The target is the bacterial Mth938-like domain-containing protein: MQIAQDTDDSFYKIKCYEKSHIQINEMNYDTSLILSPEKLIAPWEVDLQKLSVHDFELIQALNPKIFLLGTGEKALLPPADIINFFLKLKIGIEFMTTAAACRTFNVLASEKRKVVAGLII

The starting design was a 66-residue minibinder: DIAEEVIERLREKVEYFKKARRNGEKLTPDEVESFALSLRAYREILEDEGDEEALREFERLVKELQ

Co-folded model of the target and the binder:
Amino acid sequence: MQIAQDTDDSFYKIKCYEKSHIQINEMNYDTSLILSPEKLIAPWEVDLQKLSVHDFELIQALNPKIFLLGTGEKALLPPADIINFFLKLKIGIEFMTTAAACRTFNVLASEKRKVVAGLII
Amino acid sequence: DIAEEVIERLREKVEYFKKARRNGEKLTPDEVESFALSLRAYREILEDEGDEEALREFERLVKELQ
Repeated sequence: MQIAQDTDDSFYKIKCYEKSHIQINEMNYDTSLILSPEKLIAPWEVDLQKLSVHDFELIQALNPKIFLLGTGEKALLPPADIINFFLKLKIGIEFMTTAAACRTFNVLASEKRKVVAGLII
Repeated sequence: DIAEEVIERLREKVEYFKKARRNGEKLTPDEVESFALSLRAYREILEDEGDEEALREFERLVKELQ
């Protein structure tokens, strides 16, 4: 019996990450981006050398429980005011390489968690 | 209160790791690295706040993972 899932909502799945490219579903992206299970925002206009709270304000509207920050090839900590922004919103923020964020996003999204990823490349 | 939020987030992470350990689950290298970064960030925030009580609680919670 082949009963397809009729509620095949557009869940975004990260298929692969390479140094400056992210494949999501059937499309390749070469800019930083914001991803939830239901929404993709590309490009994400962010500069890893000049991160500010303003770059993250759009995440509030997505209302996640967990925000994954992928900081490129090395796991870096953002300025403390960004971390405080998420603490005040009661959003759990996690820091990792972009590759790790891709893997973690897929796991959390498959568990139907309220996750958003900010993937910097 | 930033210090209270930091401590509450740390409690959640410590409980997650303790639960995984009780269940015999392996923590991935990604999870271990991310947790270590969070500990660095949280310690720095509490130090900047100058909250000695929160720093003692931070150290107590980290020791629960020993």

All structures and outcomes below are a model's predictions, and none has been verified by experiment.

## Step 1: Ser34Gly

The model placed Ser34Gly far below the starting design, the first incumbent. Ser34, in the binder's second helix, had hydrogen-bonded to target Glu94 and the backbone of Phe95, both on a strand. The variant had no reliable pose, probably because glycine lacks the hydroxyl and also weakens helices.

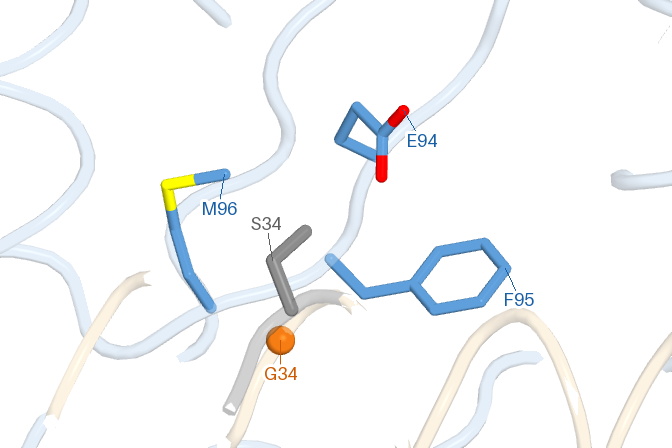
Ser34Gly beside target Glu94, Phe95 and Met96, with the old side chain gray, the new orange and the target blue. Dashes in these pictures mark polar contacts in a single prediction; the discussion ignores those that don't recur across predictions.

## Step 2: Leu37Gln

With Leu37Gln, predicted binding suffered. Leu37, also in the second helix, had rested against target Ala75, Leu77 and Phe95. No convincing pose remained, suggesting that this nonpolar patch was a poor home for an amide.

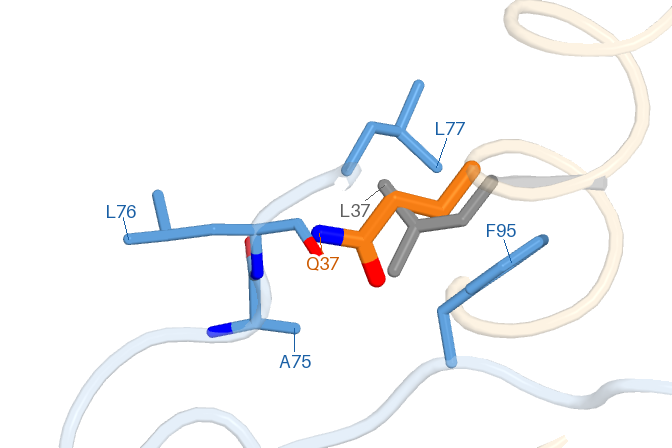
Leu37Gln, overlaid on the earlier pose, with target Ala75, Leu77 and Phe95.

## Step 3: Glu5Asn/Leu37Phe/Ala41Ile

With Glu5Asn/Leu37Phe/Ala41Ile in place, the modelled target was engaged far worse than by the incumbent. Glu5, in the first helix, had touched target Leu87 and formed a salt bridge with Lys90, while Leu37 and Ala41 had both met target Leu77. The variant could not be docked with confidence. Lost charge or crowding around Leu77 might explain this, but the substitutions were not separated.

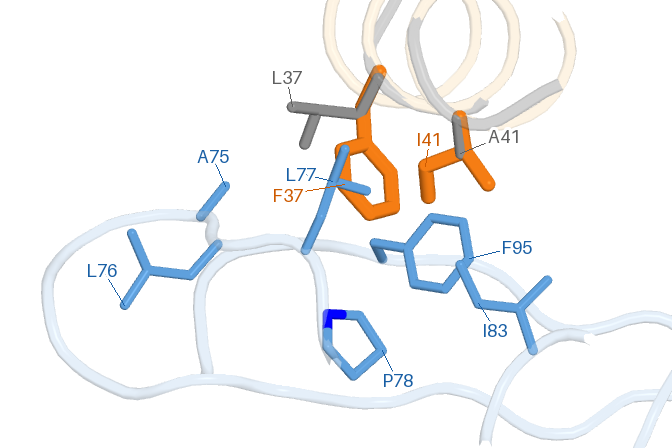
Leu37Phe/Ala41Ile, overlaid on the earlier pose, near target Leu77, Ile83 and Phe95.

## Step 4: Arg9Gln/Ala41Gly/Ile45Val

The predicted grip of Arg9Gln/Ala41Gly/Ile45Val tightened, and it became the incumbent. Arg9 had lain against target Lys90 and hydrogen-bonded to its backbone; Gln9 bonded to the backbone of Ile91 instead. Gly41 only grazed target Leu77 and Ile83, but Val45 reached Asn84 and Leu87 as well as Ile83, its predecessor's partner.

Binder Ile2 traded target Asn84 for Leu87, Val6 also gained Leu87, and Glu5 packed against Lys90. Smaller side chains may have let the helices settle closer, though no single substitution could be credited.

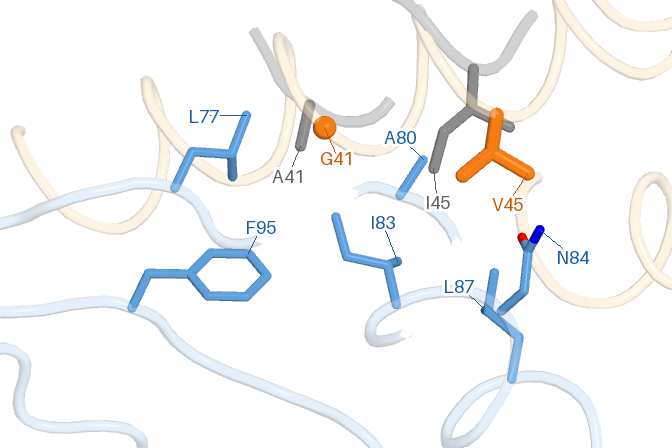
Ile45Val/Ala41Gly with target Leu77, Ile83, Asn84 and Leu87.

## Step 5: Glu5Leu

Modelling put Glu5Leu far below the incumbent. Leucine touched target Leu87 and Lys90 as glutamate had, but binder Ile2 and Val45 both lost Leu87. The negative charge probably suited the nearby lysines, and removing it may have shifted the packing.

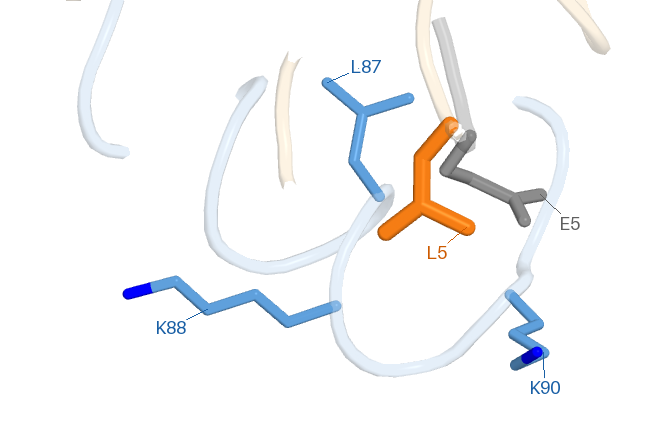
Glu5Leu with target Leu87, Lys88 and Lys90.

## Step 6: Lys13Tyr

Computed binding suffered badly with Lys13Tyr. Lys13, in the first helix, had formed a salt bridge with target Glu94, which a neutral ring cannot reproduce. That loss may be why the model found no dependable pose.

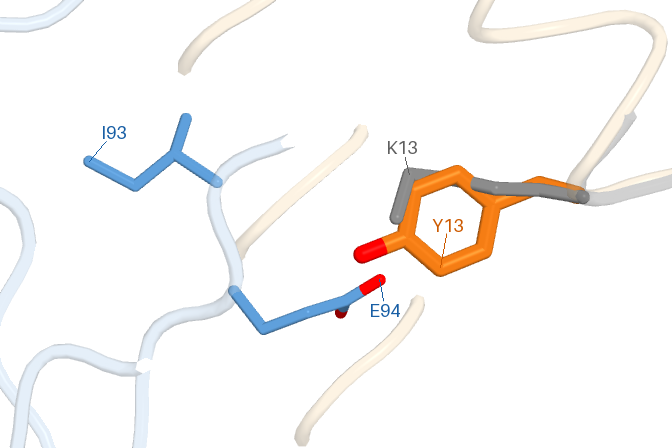
Lys13Tyr, overlaid on the earlier pose, with target Ile93 and Glu94.

## Step 7: Lys13Asp/Glu33Gln/Glu44Trp

Carrying Lys13Asp/Glu33Gln/Glu44Trp, the binder was predicted to engage the target worse than the incumbent did. Its pose also changed. Asp13 paired with target Lys90 in place of Glu94, and residue 33 left target Ala75 to touch Ile66 and hydrogen-bond to Arg113. Trp44 lay against target Leu77 and Phe95, where Glu44 had only skimmed Leu77 and Ala80. Charge reversal beside Glu94 could have driven the move, though it was not tested alone.

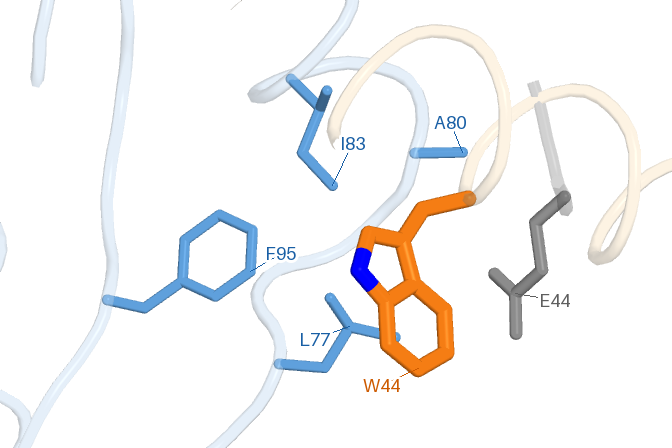
Glu44Trp with target Leu77, Ala80, Ile83 and Phe95.

## Step 8: Ser34Ile

The modelled grip of Ser34Ile loosened sharply, leaving no trustworthy pose. Isoleucine added bulk but could not make serine's hydrogen bonds to target Glu94 and Phe95. Since a smaller and a larger replacement had both fared badly, the hydroxyl was probably what mattered.

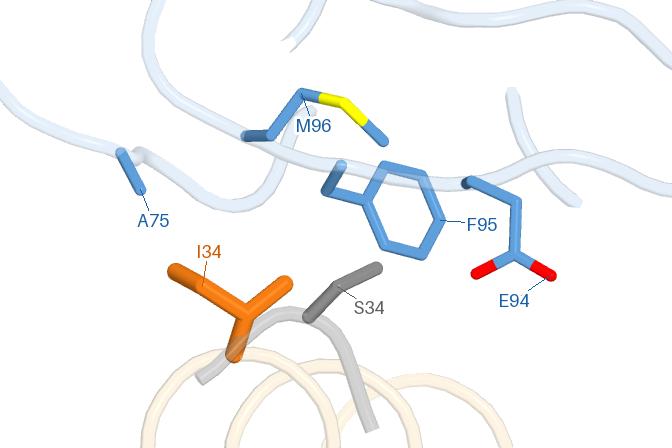
Ser34Ile, overlaid on the earlier pose, with target Ala75, Glu94, Phe95 and Met96.

## Step 9: Asp30Ser/Ser38Asn/Tyr42His

The prediction for Asp30Ser/Ser38Asn/Tyr42His fell far below the incumbent. Along the second helix, Asp30 had touched target Ala100 and formed a salt bridge with Arg103, Ser38 had brushed the strand from Ile93 to Phe95, and Tyr42 had leaned on Ile83. The variant's placement was uncertain. Losing the ion pair, crowding the strand or putting a more polar ring beside Ile83 could each have contributed.

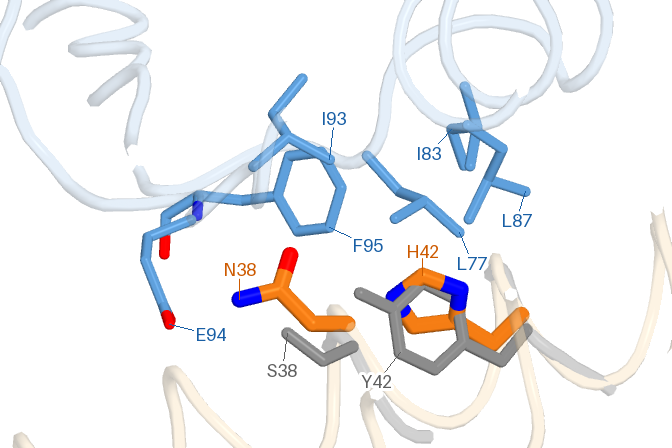
Ser38Asn/Tyr42His, overlaid on the earlier pose, near target Ile83, Leu87, Glu94 and Phe95.

## Step 10: Val6Tyr

For Val6Tyr, expected binding suffered greatly. Val6, in the first helix, had sat against target Leu87. No reliable pose emerged with tyrosine, whose ring was probably too large for the space.

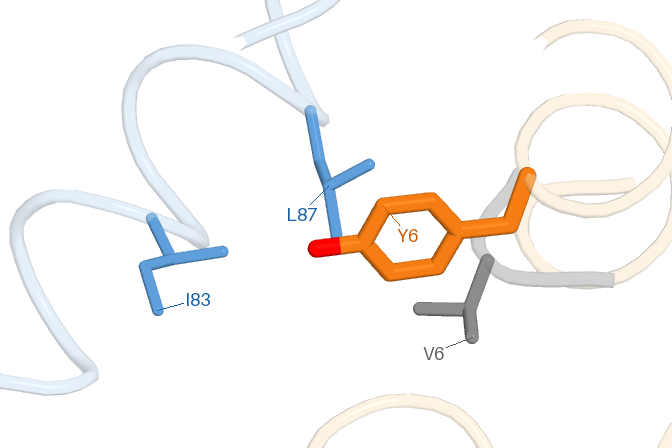
Val6Tyr with target Ile83 and Leu87.

## Step 11: Ile2Leu

With Ile2Leu in place, the modelled target was engaged better, and this variant became the incumbent. Leu2, at the start of the first helix, kept isoleucine's contacts with target Leu87 and Lys88 and added Asn84, which binder Val45 gave up. Leucine branches farther from the backbone and favors helices, and either property may have helped.

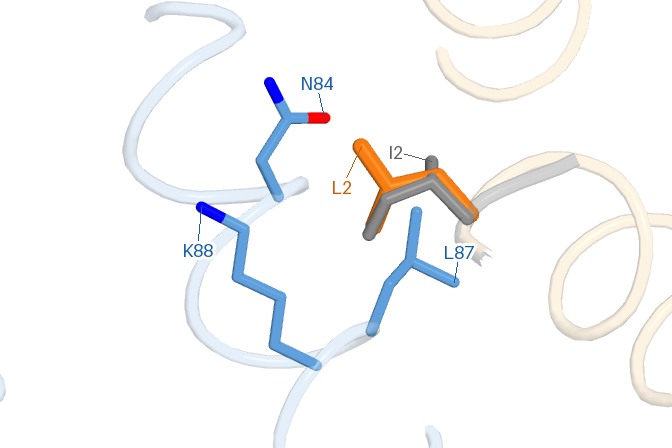
Ile2Leu with target Asn84, Leu87 and Lys88.

## Step 12: Gln9Phe/Glu33Asn/Leu37Ile/Tyr42Phe

The computed grip of Gln9Phe/Glu33Asn/Leu37Ile/Tyr42Phe loosened greatly, and no credible pose was found. Phenylalanine could not replace Gln9's hydrogen bond to the backbone of target Ile91. Glu33 and Leu37 had both touched target Ala75, so the packing there may also have been disturbed, whereas Tyr42 had only grazed Leu87. The blame could not be apportioned.

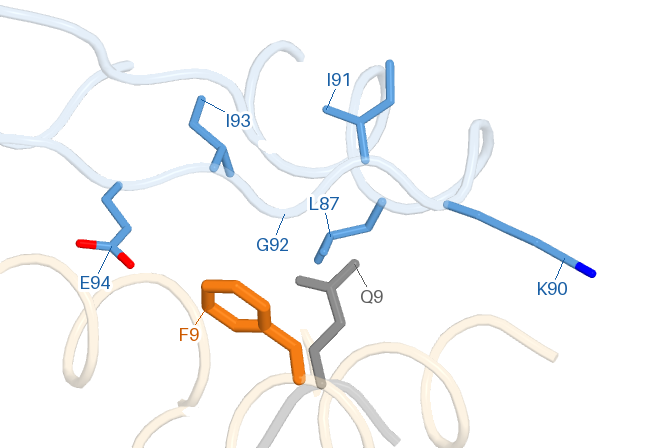
Gln9Phe with target Leu87, Lys90, Ile91 and Gly92.

## Step 13: Glu5Leu/Glu31Gln/Glu49Ala

The model ranked Glu5Leu/Glu31Gln/Glu49Ala far below the incumbent. Positions 31 and 49 had no lasting target contact before or after. Leu5 kept target Leu87 but exchanged Lys90 for Lys88. Although binder Tyr42 gained target Ile83, Leu2 lost Leu87 and Gln9 lost its hydrogen bond to Ile91. The echo of step 5 made Glu5Leu the likeliest cause.

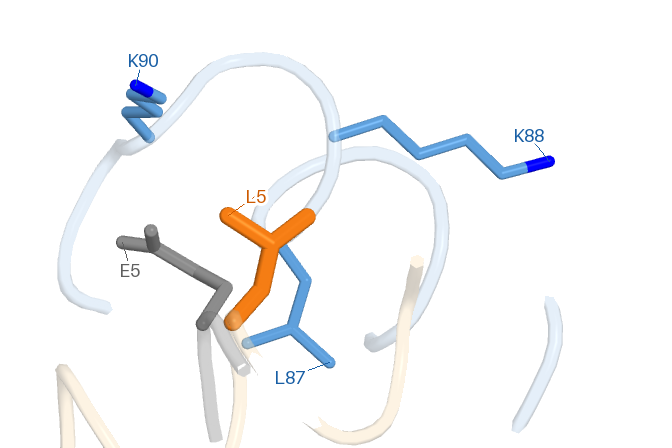
Glu5Leu with target Leu87, Lys88 and Lys90.

## Step 14: Val6Ala/Tyr42Phe/Glu64Gln

Predicted binding suffered heavily with Val6Ala/Tyr42Phe/Glu64Gln. Val6 had packed against target Leu87 and Tyr42 had skimmed it, while Glu64, in the third helix, had made no steady target contact. The variant had no dependable pose, so its contacts offered no explanation.

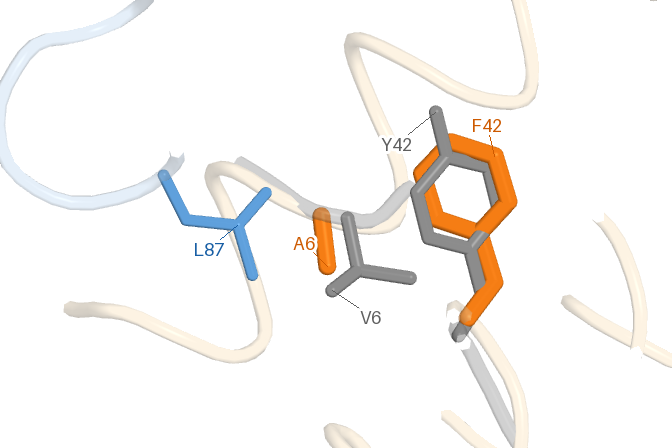
Tyr42Phe/Val6Ala, overlaid on the earlier pose, with target Leu87.

## Step 15: Val6Ala/Phe17Ile/Tyr42Phe/Asp48Gln

Bearing Val6Ala/Phe17Ile/Tyr42Phe/Asp48Gln, the binder was predicted to engage the target better, and it became the incumbent. Ala6 retained target Leu87, and Phe42 packed against Ile83, a suitable partner for a nonpolar ring. Gln48 came within light touch of target Ala80 and Asn84, which Asp48 had not steadily reached. Position 17 stayed off the interface.

Val6Ala and Tyr42Phe had also appeared in step 14, so the difference lay in adding Phe17Ile/Asp48Gln, retaining Glu64, or both. Residues with little target contact may therefore have mattered, perhaps through the binder's fold or charge.

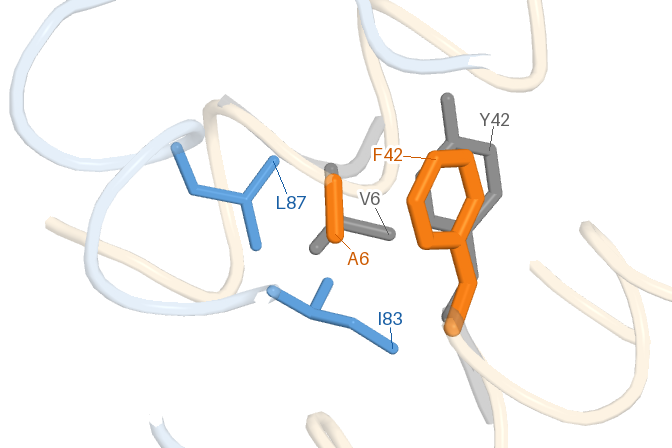
Tyr42Phe/Val6Ala with target Ile83 and Leu87.

## Step 16: Gln9Ser

The modelled grip of Gln9Ser loosened markedly. Gln9 had lain against target Leu87 and hydrogen-bonded to the backbone of Ile91. Serine, apparently too short, lost that bond and scarcely reached Leu87, while binder Leu2 and Ala6 lost Leu87 as well.

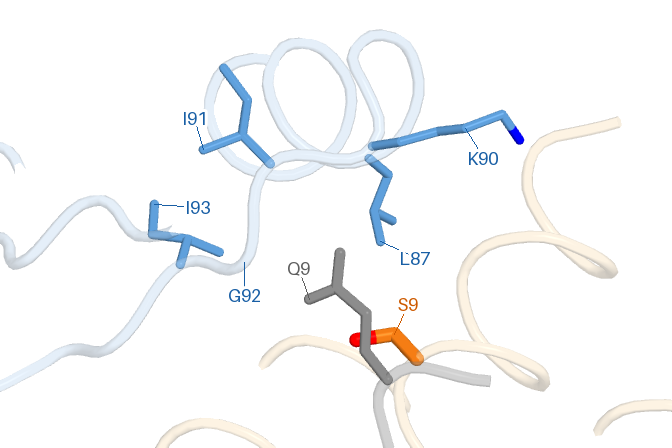
Gln9Ser with target Leu87, Lys90 and Ile91.

## Step 17: Arg40Met

The prediction placed Arg40Met about level with the incumbent, which was retained. Both side chains at this second-helix position only grazed target Leu77, so the charge seemed to matter little.

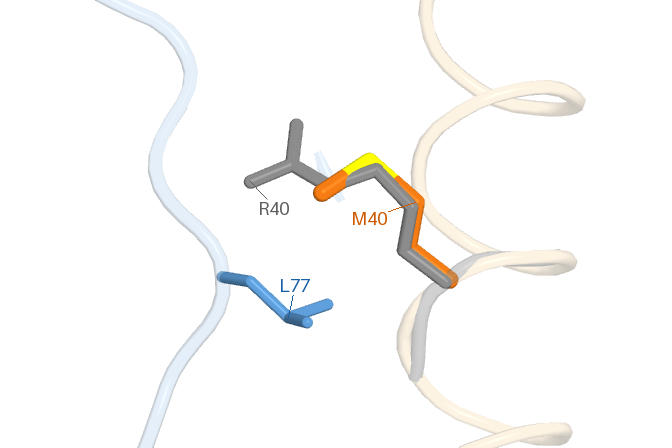
Arg40Met with target Leu77.

## What the predictions favored

The best design came from step 15 and carried Ile2Leu/Val6Ala/Arg9Gln/Phe17Ile/Ala41Gly/Tyr42Phe/Ile45Val/Asp48Gln. It was predicted to bind far better than the starting design, with a confidently modelled interface.

Its sequence was: DLAEEAIEQLREKVEYIKKARRNGEKLTPDEVESFALSLRGFREVLEQEGDEEALREFERLVKELQ

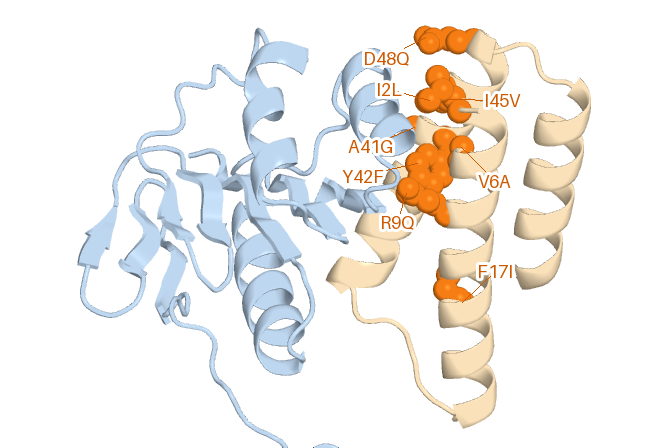
The final complex, with the target pale blue, the binder pale orange and side chains that differ from the start as orange spheres.

The predictions favored close, mostly nonpolar packing on the target helix bearing Ile83 and Leu87. Binder Leu2, a small residue at 6, Phe42 and Val45 supplied it, although the last three arrived only in combinations. Leucine at binder position 37 suited the neighboring patch of target Ala75, Leu77 and Phe95.

Around this packing, the model preferred particular polar side chains on the binder: a serine hydroxyl at 34 for target Glu94 and the Phe95 backbone, a positive charge at 13 for Glu94, a long hydrogen-bonding side chain at 9 for the Ile91 backbone, and glutamate at 5 beside Lys90. Binder Asp30 paired with target Arg103, but its contribution was never isolated.

The predictions argued against making binder positions 5, 13 or 34 hydrophobic, removing the side chain at 34, shortening 9 to serine, putting a large ring at 6, or making 37 polar.